Edits to a minibinder against a Parcubacteria CYTH domain protein

The target is a CYTH domain-containing protein from the Parcubacteria group.

Target sequence: MNANYGEYDKFQRGKNILRIRESNGKFLFTVKQPQSNELDAIEYETEISSSEEFEKALILMEYKPIVEIQKIRRKAKFNDFEICLDEVKGLGSFIEVEKITEDDDANRVQDELFGFLKNIGVDEKDRVLQGYDTLIYLKQK

Starting binder: MSYRLYLRRASGGPVLVPVEVEVEVEPPSDDEGSPAARRARAFLEEDPSGPVELTLEELRAVVRVLRRR

Computed backbone of the complex, before any changes:
């Protein structure tokens, strides 16, 4: 279970998105700061001992809960690609590909990754440029 | 079915590029008995665990199975 906190009506470069995530009995806190687009972000993450107390702290700091995300993720590897197959409650099934890169041109790397996806049979018409949090938020409206 | 691709910068972690794939119903493939097809179905049916190394052909089979769901 993931819960995002912050100002959600629009994603702006530099605006922080805070997330508390429960996974395998552990709680994780993430700060995500979008850069060139929603999916090019600087992220820092650490384990926390209590989601309830941490959420109370975030609310006291005037952050608001926005969305909750529940998903089942299966991971695969091929060369230097990490591939995730996600079943996201309320959205459906997703395949995500990532790689760690020194190339700071996010669009060029994104095109390379999508080229890989097309090679394994993913259609370009199915390309999504928004995160699960945005997709769930828009669906709730 | 939707697919997502994402990309994270090296200095800030993985770069995430989302790709949503809407699944269209297509006729069954005639390669469903292959080792790659069997491996793909097993991967999709097993409980999630650590990363599983798959070949390109196995990944293609995964996409084909997901498109049939």
């Amino acid at each position: 279970m993931n819960a995002n906190y912050g100002e959600y009506d629009k994603f702006q470069r530099g605006k922080n998105i805070l997330r508390i995530r429960e996974s395998n009995g552990k709680f994780l806190f993430t700060v995500k700061q979008p850069q060139s687009n929603e999916l090019d972000a600087i992220e820092y993450e650490t384990e926390i001992s209590s989601s309830e107390e941490f959420e109370k702290a975030l609310i006291l700091m005037e952050y608001k809960p926005i969305v909750e995300i529940q998903k089942i993720r299966r991971k695969a590897k091929f060369n230097d690609f990490e591939i995730c197959l996600d079943e996201v409650k309320g959205l459906g099934s997703f395949i995500e590909v990532e790689k760690i890169t020194e190339d700071d041109d996010a669009n060029r790397v994104q095109d390379e990754l999508f080229g890989f996806l097309k090679n394994i049979g993913v259609d370009e018409k199915d390309r999504v440029l928004q995160g699960y949090d945005t997709l769930i938020y828009l669906k709730q409206k | 079915m939707s697919y997502r691709l994402y990309l994270r910068r090296a200095s800030g972690g993985p770069v995430l590029v989302p790709v949503e794939v809407e699944v269209e119903v297509e006729p069954p493939s005639d390669d469903e008995g292959s080792p790659a097809a069997r491996r793909a179905r097993a991967f999709l049916e097993e409980d999630p665990s650590g990363p599983v190394e798959l070949t390109l052909e196995e990944l293609r089979a995964v996409v084909r199975v997901l498109r049939r769901r």

None of these binders was made or assayed, and all structures and binding effects are computed predictions.

Step 1. P18A and E22A changed the binder's strand, and V23I the following loop; the old residues' contacts were unknown because the starting pose was uncertain. The variant outperformed the start in silico and became the parent. Ala18 lay against target Glu96 and Glu98, while Ala22 and Ile23 made backbone hydrogen bonds with target Asp126 and Ser93. Proline lacks an amide hydrogen, so removing it may have helped the strand pair, though no edit was isolated.

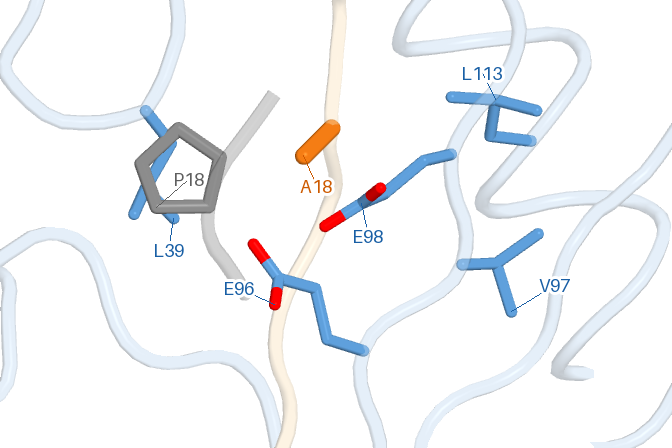
P18A (old side chain gray, new orange) near target Leu39, Glu96 and Glu98 (blue), with the old binder laid onto the new pose. In every panel, a dashed line is a polar contact in that particular model; only those that persist from model to model count as bonds in the text.

Step 2. E20L and V21A replaced strand residues: a glutamate that hydrogen-bonded to target Tyr132 but lay near Glu96, and a valine touching target Ile95, Phe114, Val122 and Asp126. Predicted binding improved, and both edits were kept. Leu20 packed against target Phe94, Glu96, Val128 and Tyr132, and Ala21 retained the backbone bond to Ile95. Exchanging charge repulsion for hydrophobic contact was a likely contributor.

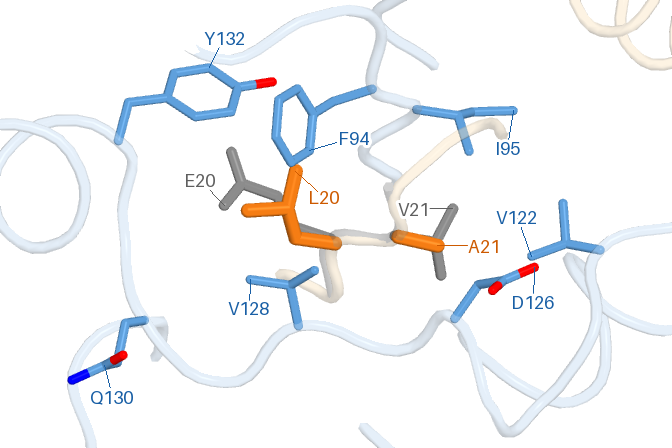
E20L and V21A with target Phe94, Ile95, Val128 and Tyr132.

Step 3. L20Y altered that same leucine, and L56N replaced a third-helix leucine resting on target Phe78 and Phe116. The pair underperformed in silico and was dropped. Tyr20 hydrogen-bonded to target Glu96 but left Phe94 and Val128 uncovered; Asn56 bonded to target Asn119 but lost Phe116. The new polar bonds apparently did not repay the lost packing.

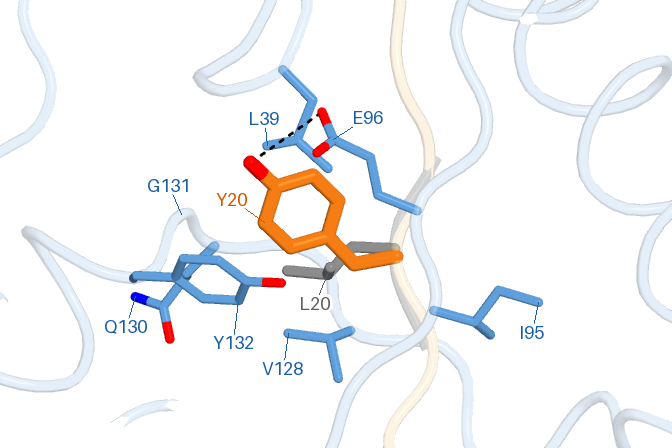
L20Y with target Leu39, Glu96, Val128 and Tyr132.

Step 4. E24L removed a loop charge near target Asp126, and L54P replaced a loop leucine that touched target Ala76 and bonded to the Lys77 backbone. This design was predicted to bind worse, so the parent stood. Leu24 only grazed Asp126. Pro54 lost the Lys77 bond, and binder Val52 lost its bond to target Lys75, suggesting that proline disrupted the pairing.

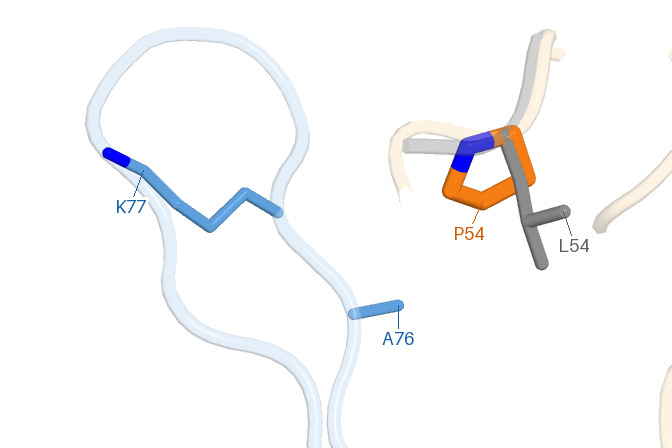
L54P beside target Ala76 and Lys77.

Step 5. Y3R and L5E put charges on the first helix, where neither old residue had lasting target contact. The result outperformed the parent in silico and replaced it. The new residues also stayed clear, and a contact between binder Pro14 and target Glu102 hardly explained the gain.

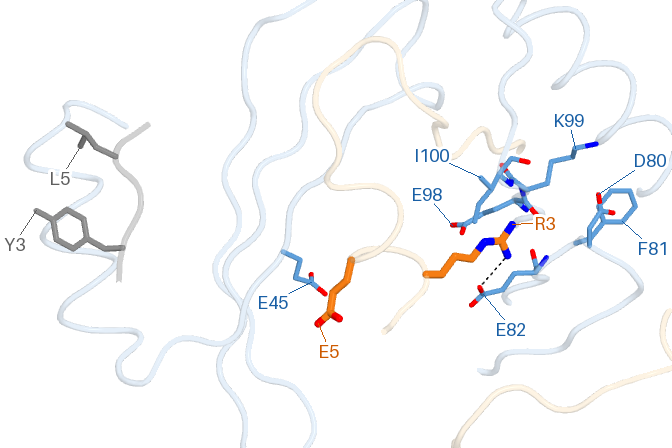
Y3R and L5E with target Glu45, Glu82 and Lys99, the old binder laid onto the new pose.

Step 6. L44E, in the second helix, and E46Q, just beyond it, changed residues that held target Arg74 through their backbones. Binding was predicted to be worse, and neither edit was retained. Both bonds survived, although binder Pro48 left Arg74 and binder Glu26 neared the like-charged target Asp123. The cause remained unclear.

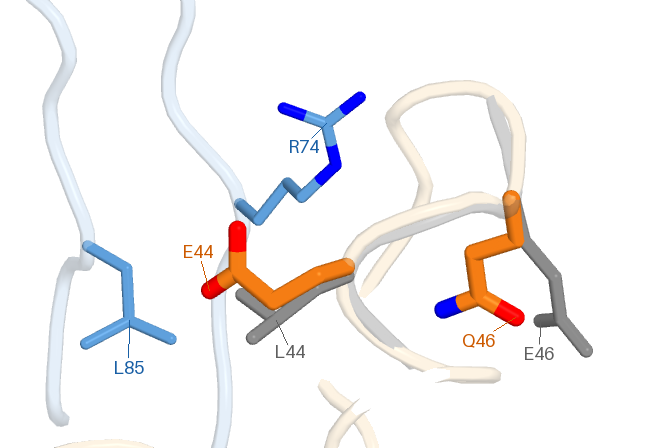
L44E and E46Q near target Arg74 and Leu85.

Step 7. A18R enlarged the strand alanine beside target Glu96 and Glu98, and I23V shortened the residue lying on target Ser93, Phe94 and Ile95. Predicted binding was about the same, and the parent stayed. Arg18 formed salt bridges with target Glu43, Glu96 and Glu98, and Val23 kept the old contacts. Lost contacts elsewhere, including binder Val19 with target Leu117, may have offset the bridges.

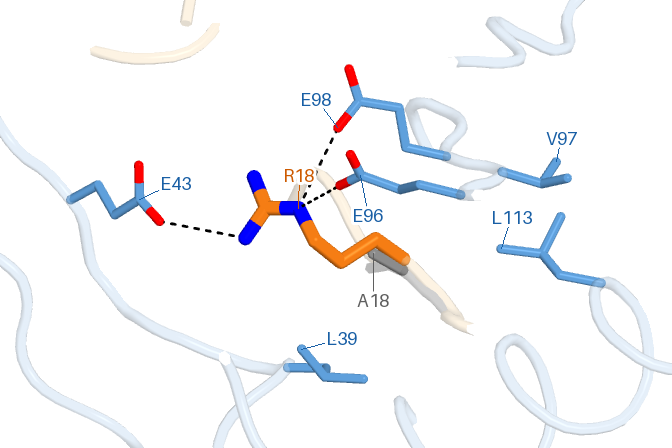
A18R among target Glu43, Glu96 and Glu98.

Step 8. I23L changed the same loop position, while L56S and L59F replaced third-helix leucines that both touched target Phe78 and Ile120. The variant underperformed in silico and was set aside. Leu23 kept its contacts and Phe59 reached further, to target Ile83 and Phe116 among others, but Ser56 hardly met the surface. As with asparagine, a polar residue at 56 may have left this hydrophobic patch poorly filled.

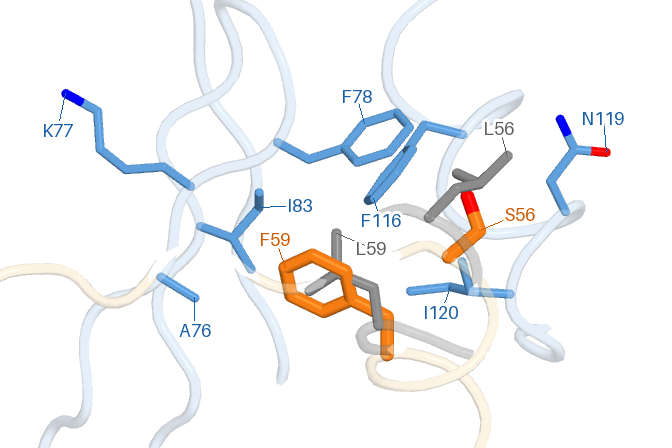
L59F and L56S with target Phe78, Ile83, Phe116 and Ile120.

Step 9. R4E reversed a first-helix charge with no stable target contact, and R67Q replaced a third-helix arginine bonded to the backbone of target Gly121. The design matched the parent in silico and was not adopted. Glu4 remained free and Gln67 preserved the bond, which seemingly needed no positive charge.

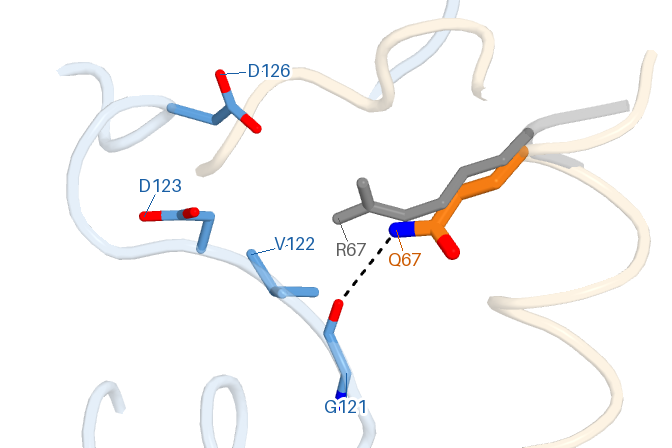
R67Q near target Gly121 and Asp123.

Step 10. L16R replaced a strand leucine lying against target Glu98, and L66A trimmed a third-helix leucine touching target Leu85. The design was predicted to bind better and became the parent. Arg16 formed a salt bridge with Glu98, touched target Ile100 and made a backbone bond with target Ala41; Ala66 lost contact. Binder Arg4 and Leu7 also engaged target Asp40 and Ile42, respectively. Charge pairing plausibly helped, though the edits were not separated.

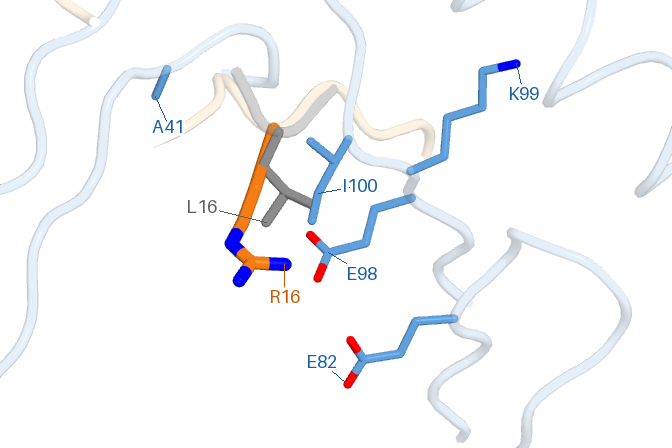
L16R with target Ala41, Glu98 and Ile100.

Step 11. P28G and E53R changed two loop residues, a proline without lasting contact and a glutamate that brushed target Lys77. Together they outperformed the parent in silico and were carried forward. Gly28 stayed unengaged, and Arg53 only skimmed target Lys77 and Asn79. These contacts offered no explanation.

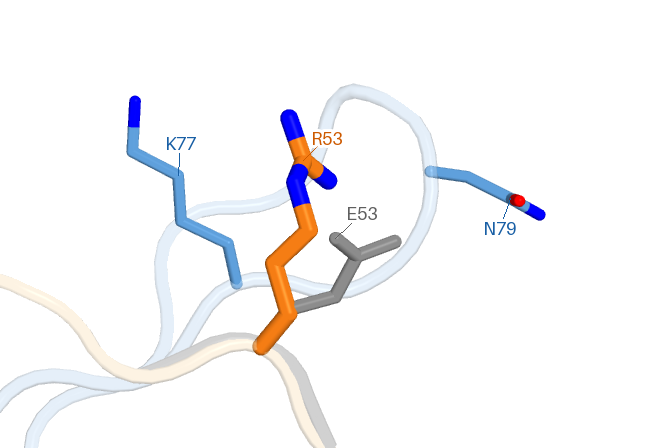
E53R near target Lys77 and Asn79.

Step 12. V17T replaced a strand valine packed against target Thr101, Val109 and Gln110, and V63K a third-helix valine on target Ile120 and Val122. Predicted binding was far worse, and both edits were discarded. Thr17 bonded to target Asp40 but left Thr101. Lys63 brought a charge onto hydrophobic residues, while binder Leu56 lost Ile120 and binder Arg67 lost target Gly121. Either polar substitution could have been costly.

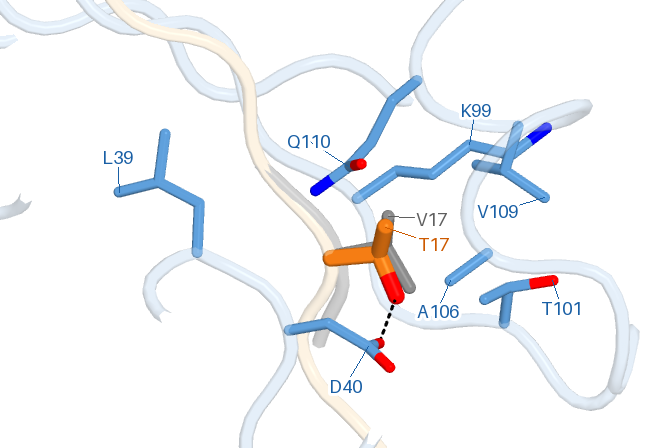
V17T with target Asp40, Thr101, Val109 and Gln110.

Step 13. F43W enlarged a second-helix residue covering target Arg74, Lys75, Ala76 and Leu85, and D47L replaced an unengaged loop aspartate. Little changed in silico, so the parent remained. Trp43 covered the same residues and Leu47 found no steady partner; the larger ring apparently added nothing.

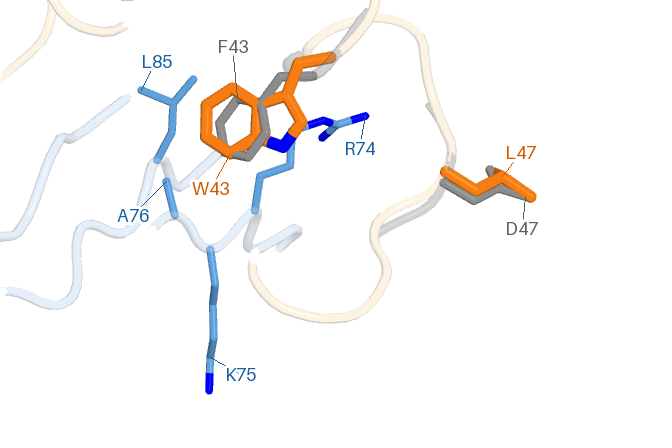
F43W and D47L with target Arg74, Lys75, Ala76 and Leu85.

Step 14. P14L replaced a loop proline touching target Ile100, and R53E restored glutamate at the position skimming target Lys77 and Asn79. The variant was predicted to bind about as well as the parent, which was retained. Leu14 added target Glu102, and Glu53 just reached Lys77. This cast doubt on Arg53 as the source of the gain in step 11.

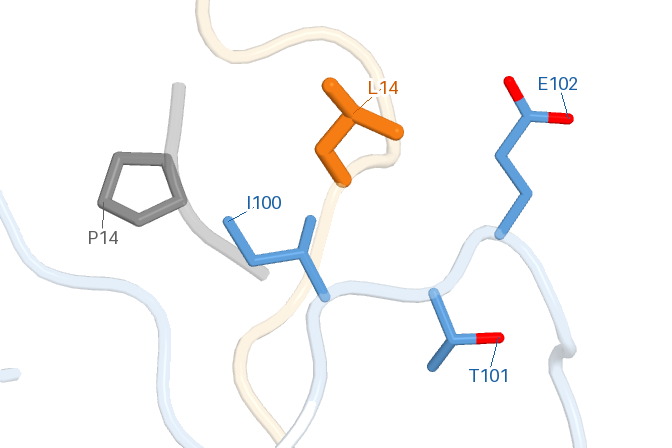
P14L near target Ile100 and Glu102, with the old binder laid onto the new pose.

Step 15. L7I changed a first-helix leucine on target Ile42 and Tyr44, A18L the strand alanine by target Glu96 and Glu98, and I23T the loop residue on target Phe94 and Ile95. The trio underperformed by a wide margin in silico and was dropped. Ile7 lost its contacts, Leu18 added target Leu39, and Thr23 kept its partners. Lost packing at 7 or greater polarity at 23 may have hurt. Since arginine had been tolerated at 18, size alone seemed an unlikely problem, but leucine could not pair with the glutamates.

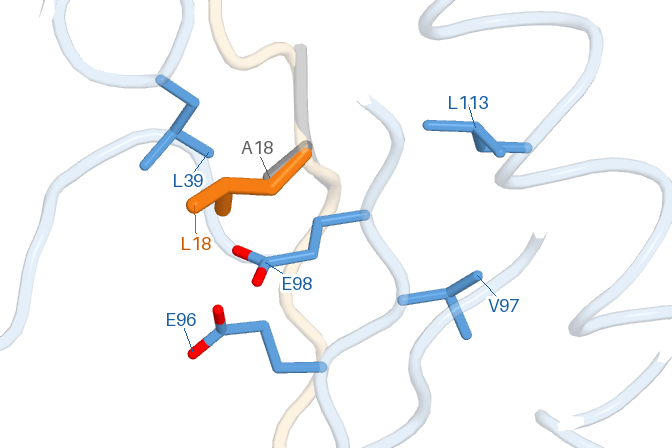
A18L with target Leu39, Glu96 and Glu98.

Step 16. D47L and R53E were combined, replacing the free loop aspartate and the arginine near target Lys77. Predicted binding held level, and the parent was kept. Leu47 now touched target Ile72 and Arg74, but binder Pro48 left Arg74, perhaps trading one contact for another. Glu53 again barely reached Lys77.

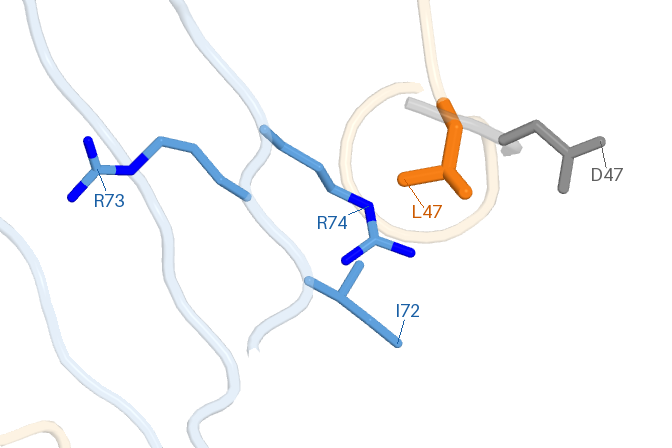
D47L beside target Ile72 and Arg74.

Step 17. P14L and F43W were paired, replacing the proline on target Ile100 and the phenylalanine over target Arg74 to Ala76 and Leu85. The design ran even with the parent in silico and was not taken up. Both new residues kept the old partners, suggesting that these sites accepted larger side chains without rewarding them.

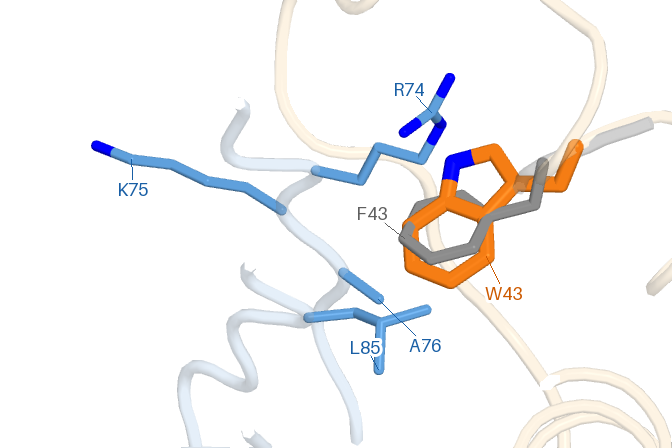
F43W with target Arg74, Lys75, Ala76 and Leu85.

The best design came from step 11 and carried the edits of steps 1, 2, 5, 10 and 11. It had a confident modelled interface and was predicted to bind far better than the start.

Final binder: MSRREYLRRASGGPVRVAVLAAIEVEPGSDDEGSPAARRARAFLEEDPSGPVRLTLEELRAVVRVARRR

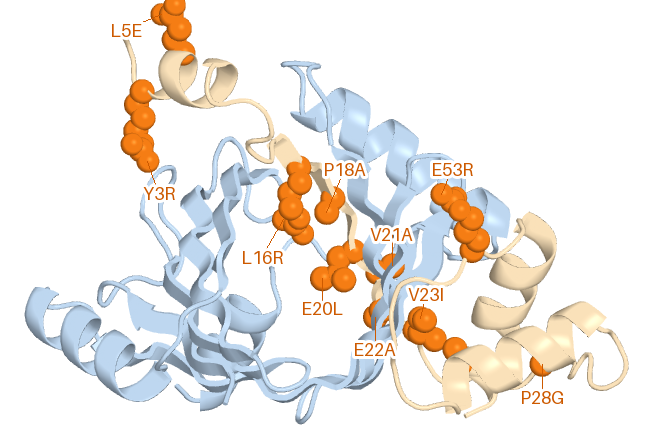
The final complex, with the target pale blue, the binder pale orange and side chains that differ from the start as orange spheres.

The predictions favored a binder strand, residues 15 to 22, that together with Ile23 paired along target Ser93 to Thr101 and also bonded to Leu39, Ala41, Asp126 and Val128. Its preferred side chains were arginine at 16 for target Glu43 and Glu98, valine at 17 and 19 against the helix bearing target Gln110, and leucine at 20 against target Phe94, Val128 and Tyr132. Alanine sufficed at 18, 21 and 22, and isoleucine or valine at 23.

Elsewhere, the predictions favored Leu7 on target Ile42 and Tyr44, an aromatic residue at 43, and backbone bonds from binder 52 and 54 to target Lys75 and Lys77. Leu56, Leu59 and Val63 supplied aliphatic cover for the patch around target Phe78, Phe116, Ile120 and Val122.

Because edits came in groups, the warnings were tentative: the predictions disfavored proline at 18 or 54, glutamate or tyrosine at 20, and polar residues at 17, 23, 56 or 63. Added hydrogen bonds did not appear to compensate for lost hydrophobic packing.